The starting design is a nanobody that sits across a helical patch and the adjoining loop of its target, a VOC domain-containing protein from Actinomycetes. Every structure here is computed, not measured, and each effect on binding is a computational prediction rather than the result of an experiment.

Target sequence: MHLRHLALPVRDYERSLGFYTKYFGFDATTAQSYPDGTVIVRNADGFDLALHPDAEVSVPSGFLHFGFAMADADAVRVLCARLEADGVAVVERDDEPALVSFKCLDPDGWRVEVYWESAVTVIDKIALHPGRQTRAW

Starting nanobody: QVQLVESGGGLVQAGGSLRLSCAASGIKGRIIYVGWYRQAPGKERELVAGIHIKYNDDYYADSVKGRFTISRDNAKNTVYLQMNSLKPEDTAVYYCAALFSSGPFPSYWGQGTQVTVSS

Residues are numbered sequentially along each chain, not by an antibody scheme. In the binder's CDR1, R30 forms a salt bridge with target E14, I32 lies against Y13 and E14, and Y33 rests on A28. CDR2 follows the target from D12 along the helix to K22. CDR3 meets target T29, A31 and S33, while the binder's framework residues Y37 and W109 also lean on T29.

## Y59R/P104T

What happens with Y59R in CDR2 and P104T in CDR3? The candidate ranks far lower than the start. Binder Y59 lies against target T21 and K22, while P104 only grazes S33. The mutant cannot be placed reliably. Arginine may be repelled by K22, but losing a loop-stiffening proline could also contribute.

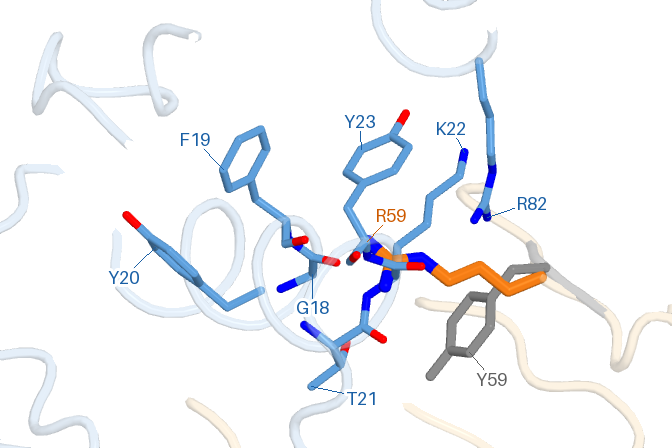
Y59R is laid onto the earlier pose near target T21, K22 and R82, with the old side chain gray, the new one orange and the target's residues blue. Each close-up shows one of several predicted models, with close polar atoms joined by dashes; the text goes by what most predictions agree on, which may be fewer bonds.

## R30N/D57Y

Can two charged residues in CDR1 and CDR2 turn neutral, as in R30N/D57Y? Predicted binding is much weaker. The mutations remove salt bridges from binder R30 to target E14 and from binder D57 to target K22. No dependable pose emerges, and either loss could be responsible.

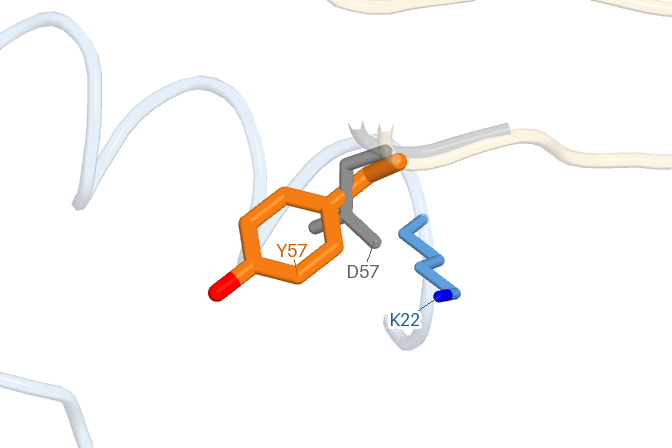
D57Y is overlaid on the earlier pose beside target K22.

## K54R

Is one positive side chain as good as another in CDR2? K54R is predicted to diminish binding. Arginine keeps the salt bridge to target D12 but gives up lysine's contact with E14. Its broad, flat tip may fit less well among these particular neighbours.

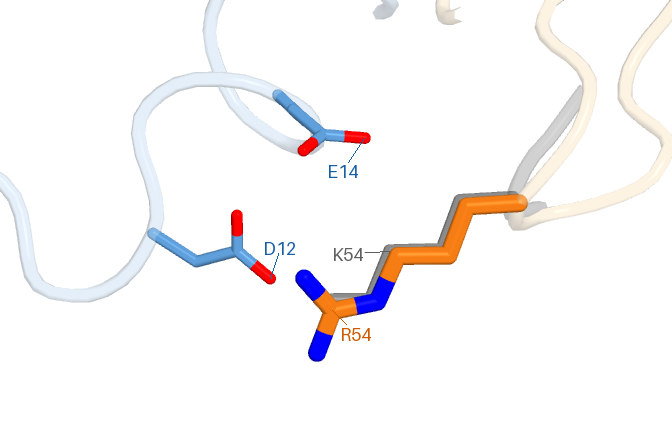
K54R is shown with target D12 and E14.

## Y33F

How much does one hydroxyl in CDR1 matter? Y33F is computed to be strongly unfavorable. The tyrosine rests on target A28, and with phenylalanine the binder has no trustworthy placement. A polar group on the ring may be needed, although the contact with A28 does not explain why.

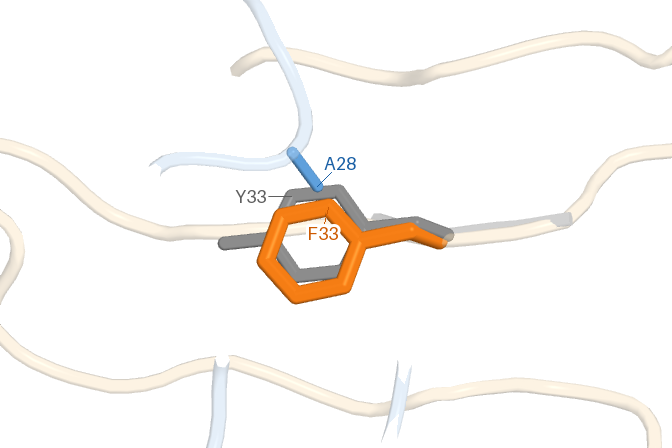
Y33F appears next to target A28.

## F105L/S107T

What do the CDR3 mutations F105L/S107T do? They are predicted to boost binding, and this candidate replaces the start as the working design. Where F105 only brushes target A31, leucine settles against Q32, S33 and V39, and binder P104 gains a backbone hydrogen bond with S33. T107 keeps serine's contact and hydrogen bond with target T29. The smaller, more flexible leucine plausibly lets the loop reach the target's strands, though neither mutation is tested alone.

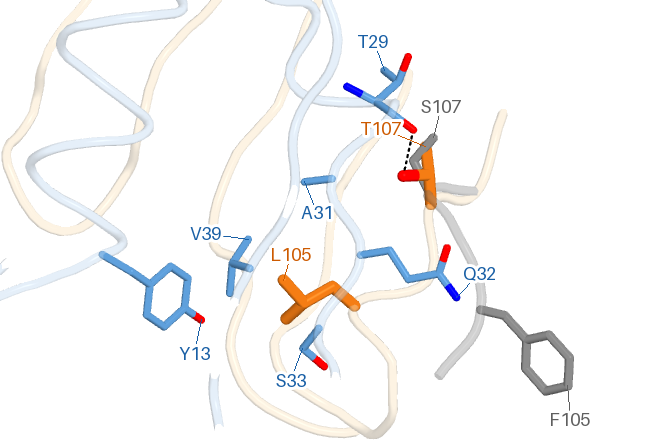
F105L/S107T is shown with target T29, A31, Q32, S33 and V39, the old binder laid onto the new pose.

## I32V/H52F/D58A/T107A

What if all three CDRs change, through I32V/H52F/D58A/T107A? Predicted binding is about the same, so the working design stays. V32 still meets target E14, and position 58 remains peripheral. F52 covers target L17, G18 and T21 without histidine's hydrogen bond, and A107 loses the bond to T29. CDR3 also loses its bonds to target S33, while binder L99 gains contact with A28. Nonpolar contact may offset the missing bonds.

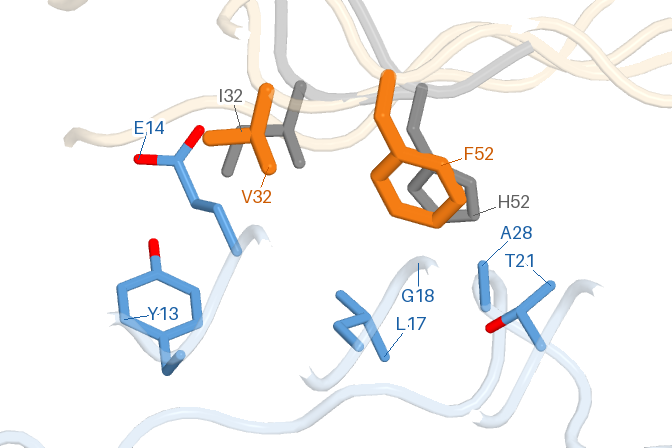
H52F and I32V are shown with target Y13, E14, L17, G18 and T21.

## I32V/H52I/K54R/P104G

How does I32V/H52I/K54R/P104G, also spread over the three loops, compare? It ranks lower than the working design. I52 reaches target L17 and G18 but no longer T21, and R54 pairs with E14 instead of D12. V32 and G104 preserve the earlier contacts. This suggests a cost in CDR2, though glycine could also loosen CDR3.

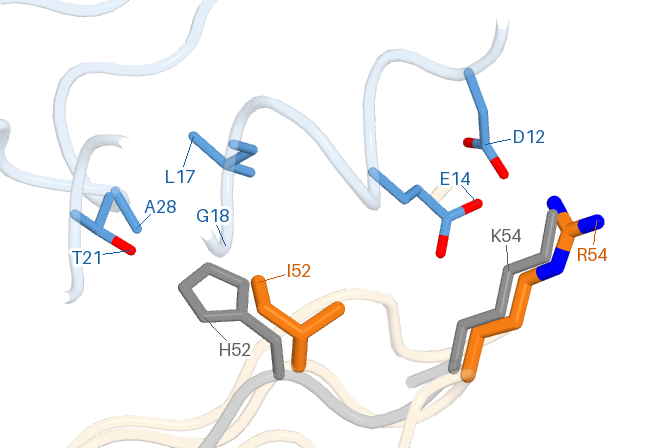
H52I and K54R appear with target D12, E14, L17, G18 and T21.

## Y59H

Will a smaller ring serve in CDR2? With Y59H, the nanobody is predicted to bind more weakly. Histidine still touches target K22 but loses T21, and binder K54, Y55 and L105 also shed contacts, while Y37 gains a hydrogen bond to target D27. Tyrosine's longer reach seems to suit this end of the helix.

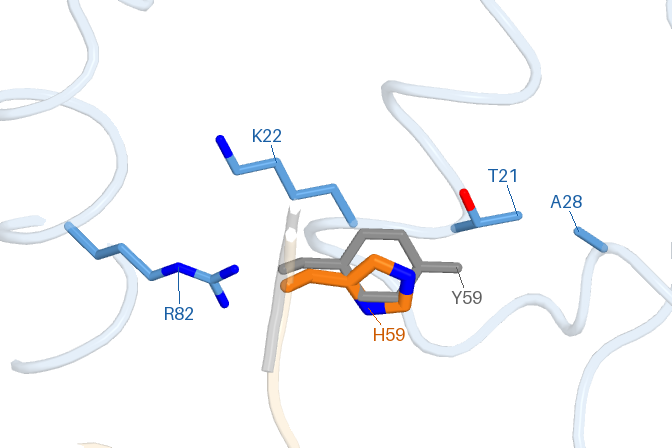
Y59H is shown near target T21, K22, A28 and R82.

## Y59E/L99F

What about an acid in CDR2 and an aromatic ring in CDR3, Y59E/L99F? The pair is computed to be highly unfavorable. In the working design, Y59 spans target T21 and K22, and L99 meets A31. The mutant's pose is too uncertain to read. Glutamate might attract K22, but it offers no flat surface, and phenylalanine may crowd the leucine's site.

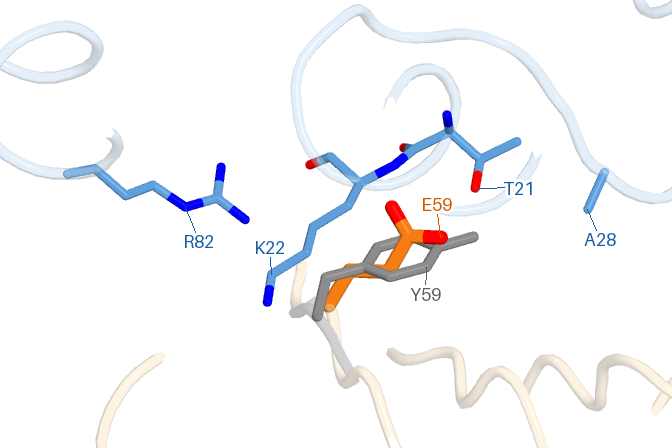
Y59E is placed on the earlier pose near target T21 and K22.

## Y33H

How does histidine fare in CDR1, as Y33H? Predicted binding is stronger, and the mutation joins the working design. H33 rests on target A28 just as tyrosine does, and CDR2 even loses some packing, so the contacts do not account for the gain. Histidine and tyrosine both have polar groups that phenylalanine lacks, which suggests that this position prefers a polar ring.

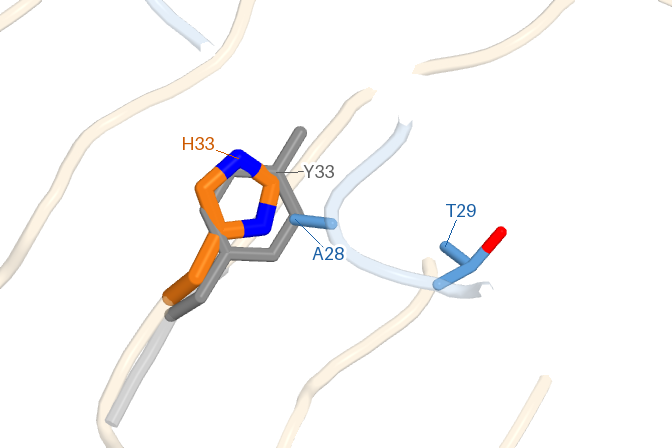
Y33H is shown beside target A28 and T29.

## R30N/D57A/A97R/G103D

Where does R30N/D57A/A97R/G103D, which alters charge in every CDR, rank? It falls far below the working design, with no reliable pose. The side chains that bridge to target E14 and K22 are gone. Larger, charged residues also replace binder A97, at the edge of target T29, and G103, whose backbone bonds to S33. Any of these could contribute.

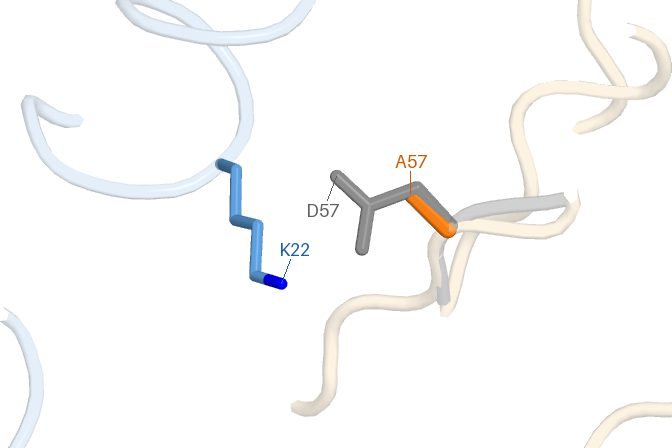
D57A is laid onto the earlier pose next to target K22.

## R30L/D57E/L99R/G103L

Does the picture differ if position 57 stays acidic, in R30L/D57E/L99R/G103L? This candidate is also predicted to bind far more weakly, and its placement is unresolved. E57 could in principle still pair with target K22, but L30 cannot form a salt bridge with E14. In CDR3, arginine brings bulk and charge to the site by target A31, and leucine replaces the flexible glycine by S33. The effects cannot be separated.

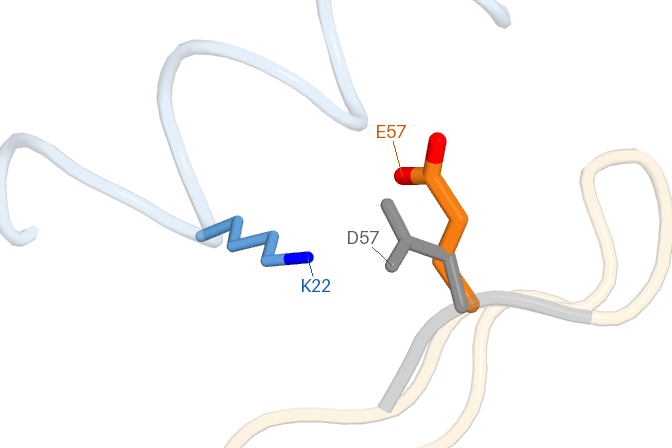
D57E is superimposed on the earlier pose beside target K22.

## H52F/K54R/Y55F/P106K

What comes of reworking CDR2 along with one CDR3 residue, in H52F/K54R/Y55F/P106K? The candidate ranks higher and becomes the working design. F52 lies across target L17, G18 and T21, trading a hydrogen bond for nonpolar contact. F55 stays against E14 and R15 without tyrosine's bond to D12, and R54 now forms salt bridges with both D12 and E14. K106 makes no lasting contact, and binder L105 takes over the backbone bonding to target S33 from G103 and P104.

Since K54R alone is computed to be unfavorable in the starting design, its value appears to depend on context. Removing the hydroxyl at 55 may give arginine room between the two acids, but no candidate isolates that effect.

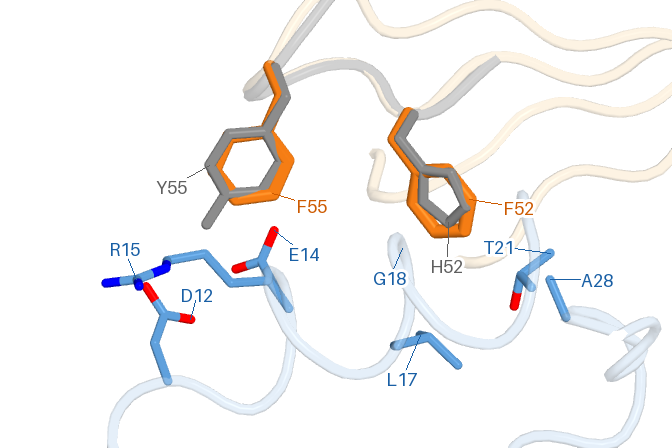
H52F and Y55F are shown with target D12, E14, R15, L17, G18 and T21.

## F55D

Can aspartate replace that CDR2 ring? F55D leaves predicted binding essentially unchanged and is not kept. D55 loses the ring's contacts with target E14 and R15, while binder R54 gains packing against E14. The ring appears dispensable, perhaps because its neighbour compensates.

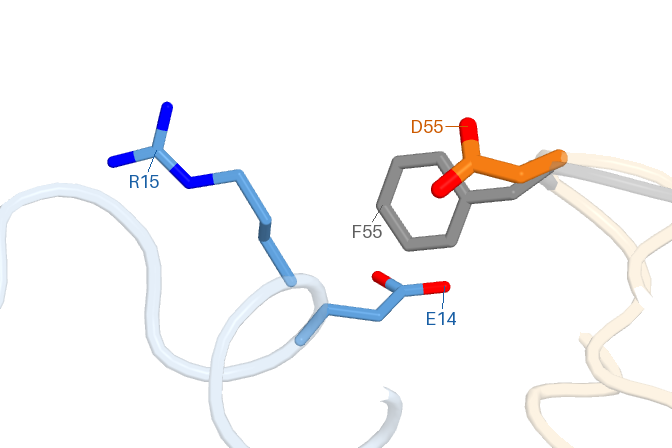
F55D appears with target E14 and R15.

## R30K/L99Y

What follows from R30K/L99Y, which keeps the charge in CDR1 and enlarges a CDR3 side chain? The pair is predicted to diminish binding sharply. Yet K30 retains the salt bridge to target E14, and Y99 touches L17 as well as A31, so the contacts offer no clear cause. The ring may be too bulky, or lysine may be a poor substitute for arginine's hydrogen-bonding geometry.

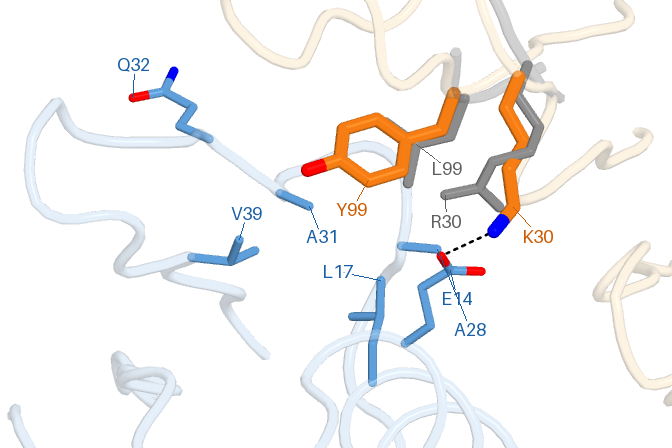
L99Y and R30K are shown with target E14, L17, A28 and A31.

## P104I

Does CDR3 need its proline at 104? P104I ranks about level with the working design and is not adopted. Both residues only skim target S33, which suggests that this side chain contributes little to the interface.

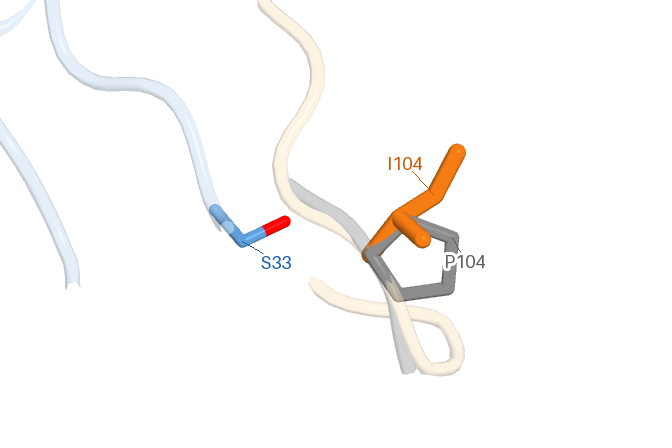
P104I is shown beside target S33.

## L99V

And if position 99 in CDR3 shrinks, with L99V? The mutation is computed to be roughly neutral, and leucine stays. Valine loses target A31 and only grazes A28 and T29, while binder L105 picks up the A31 contact. The loop seems able to cover for a smaller residue here.

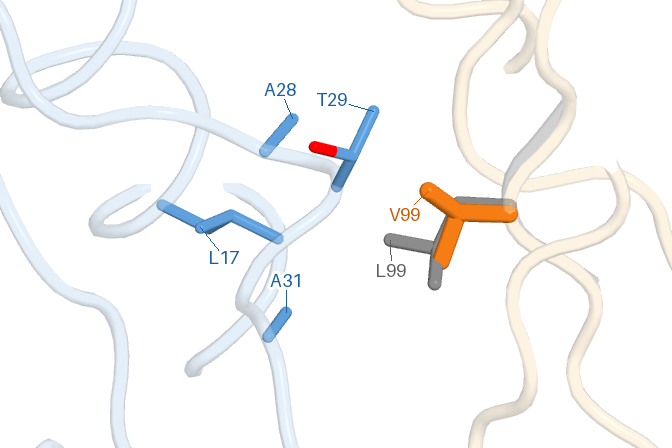
L99V appears among target L17, A28, T29 and A31.

## S101D

What does an acid in CDR3, S101D, bring? Predicted binding hardly moves, so serine remains. Aspartate forms a hydrogen bond with target Y13, which serine scarcely reaches. The cost of pulling water away from a charged group may cancel what the bond provides.

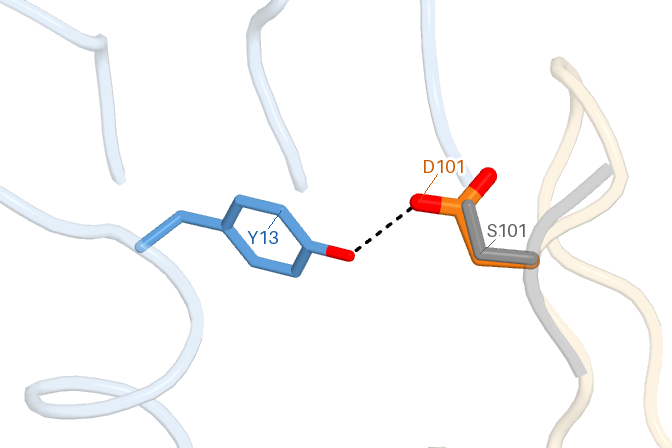
S101D is shown next to target Y13.

## The resulting design

The best design overall carries Y33H/H52F/K54R/Y55F/F105L/P106K/S107T. It ranks far higher than the start, and its interface is modelled with confidence.

Final sequence: QVQLVESGGGLVQAGGSLRLSCAASGIKGRIIHVGWYRQAPGKERELVAGIFIRFNDDYYADSVKGRFTISRDNAKNTVYLQMNSLKPEDTAVYYCAALFSSGPLKTYWGQGTQVTVSS

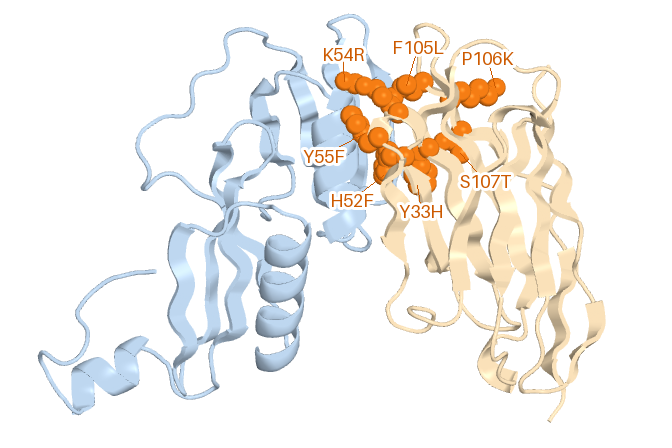
The whole final complex is shown with the target pale blue, the binder pale orange and the side chains that differ from the start as orange spheres.

So what does this target want from a binder? At its acidic D12 and E14, the predictions favor positive partners: arginine at binder position 30, and arginine at 54 when accompanied by the other CDR2 mutations. Along the target helix from L17 to K22, they favor aromatic surfaces, supplied by F52 and Y59. Over target A28 they favor a polar ring at 33, with histidine the best of those tried.

In CDR3, the predictions favor modest aliphatic side chains: leucine or valine at 99, and leucine at 105 against target Y13, S33 and V39. Binder T107 hydrogen-bonds to the backbone of target T29, which Y37 and W109 also touch. Binder positions 55, 101 and 104 tolerate the single mutations tried.

The clearest things to avoid are phenylalanine at 33 and histidine at 59, each tested alone. Replacing R30 or D57, putting a charge at 59, and enlarging 99 or 103 all accompany large predicted losses, but only alongside other mutations. The case for D57 is especially uncertain, since its salt bridge is not among the final contacts. An added contact does not by itself raise a design's rank, so each side chain has to be judged together with its neighbours.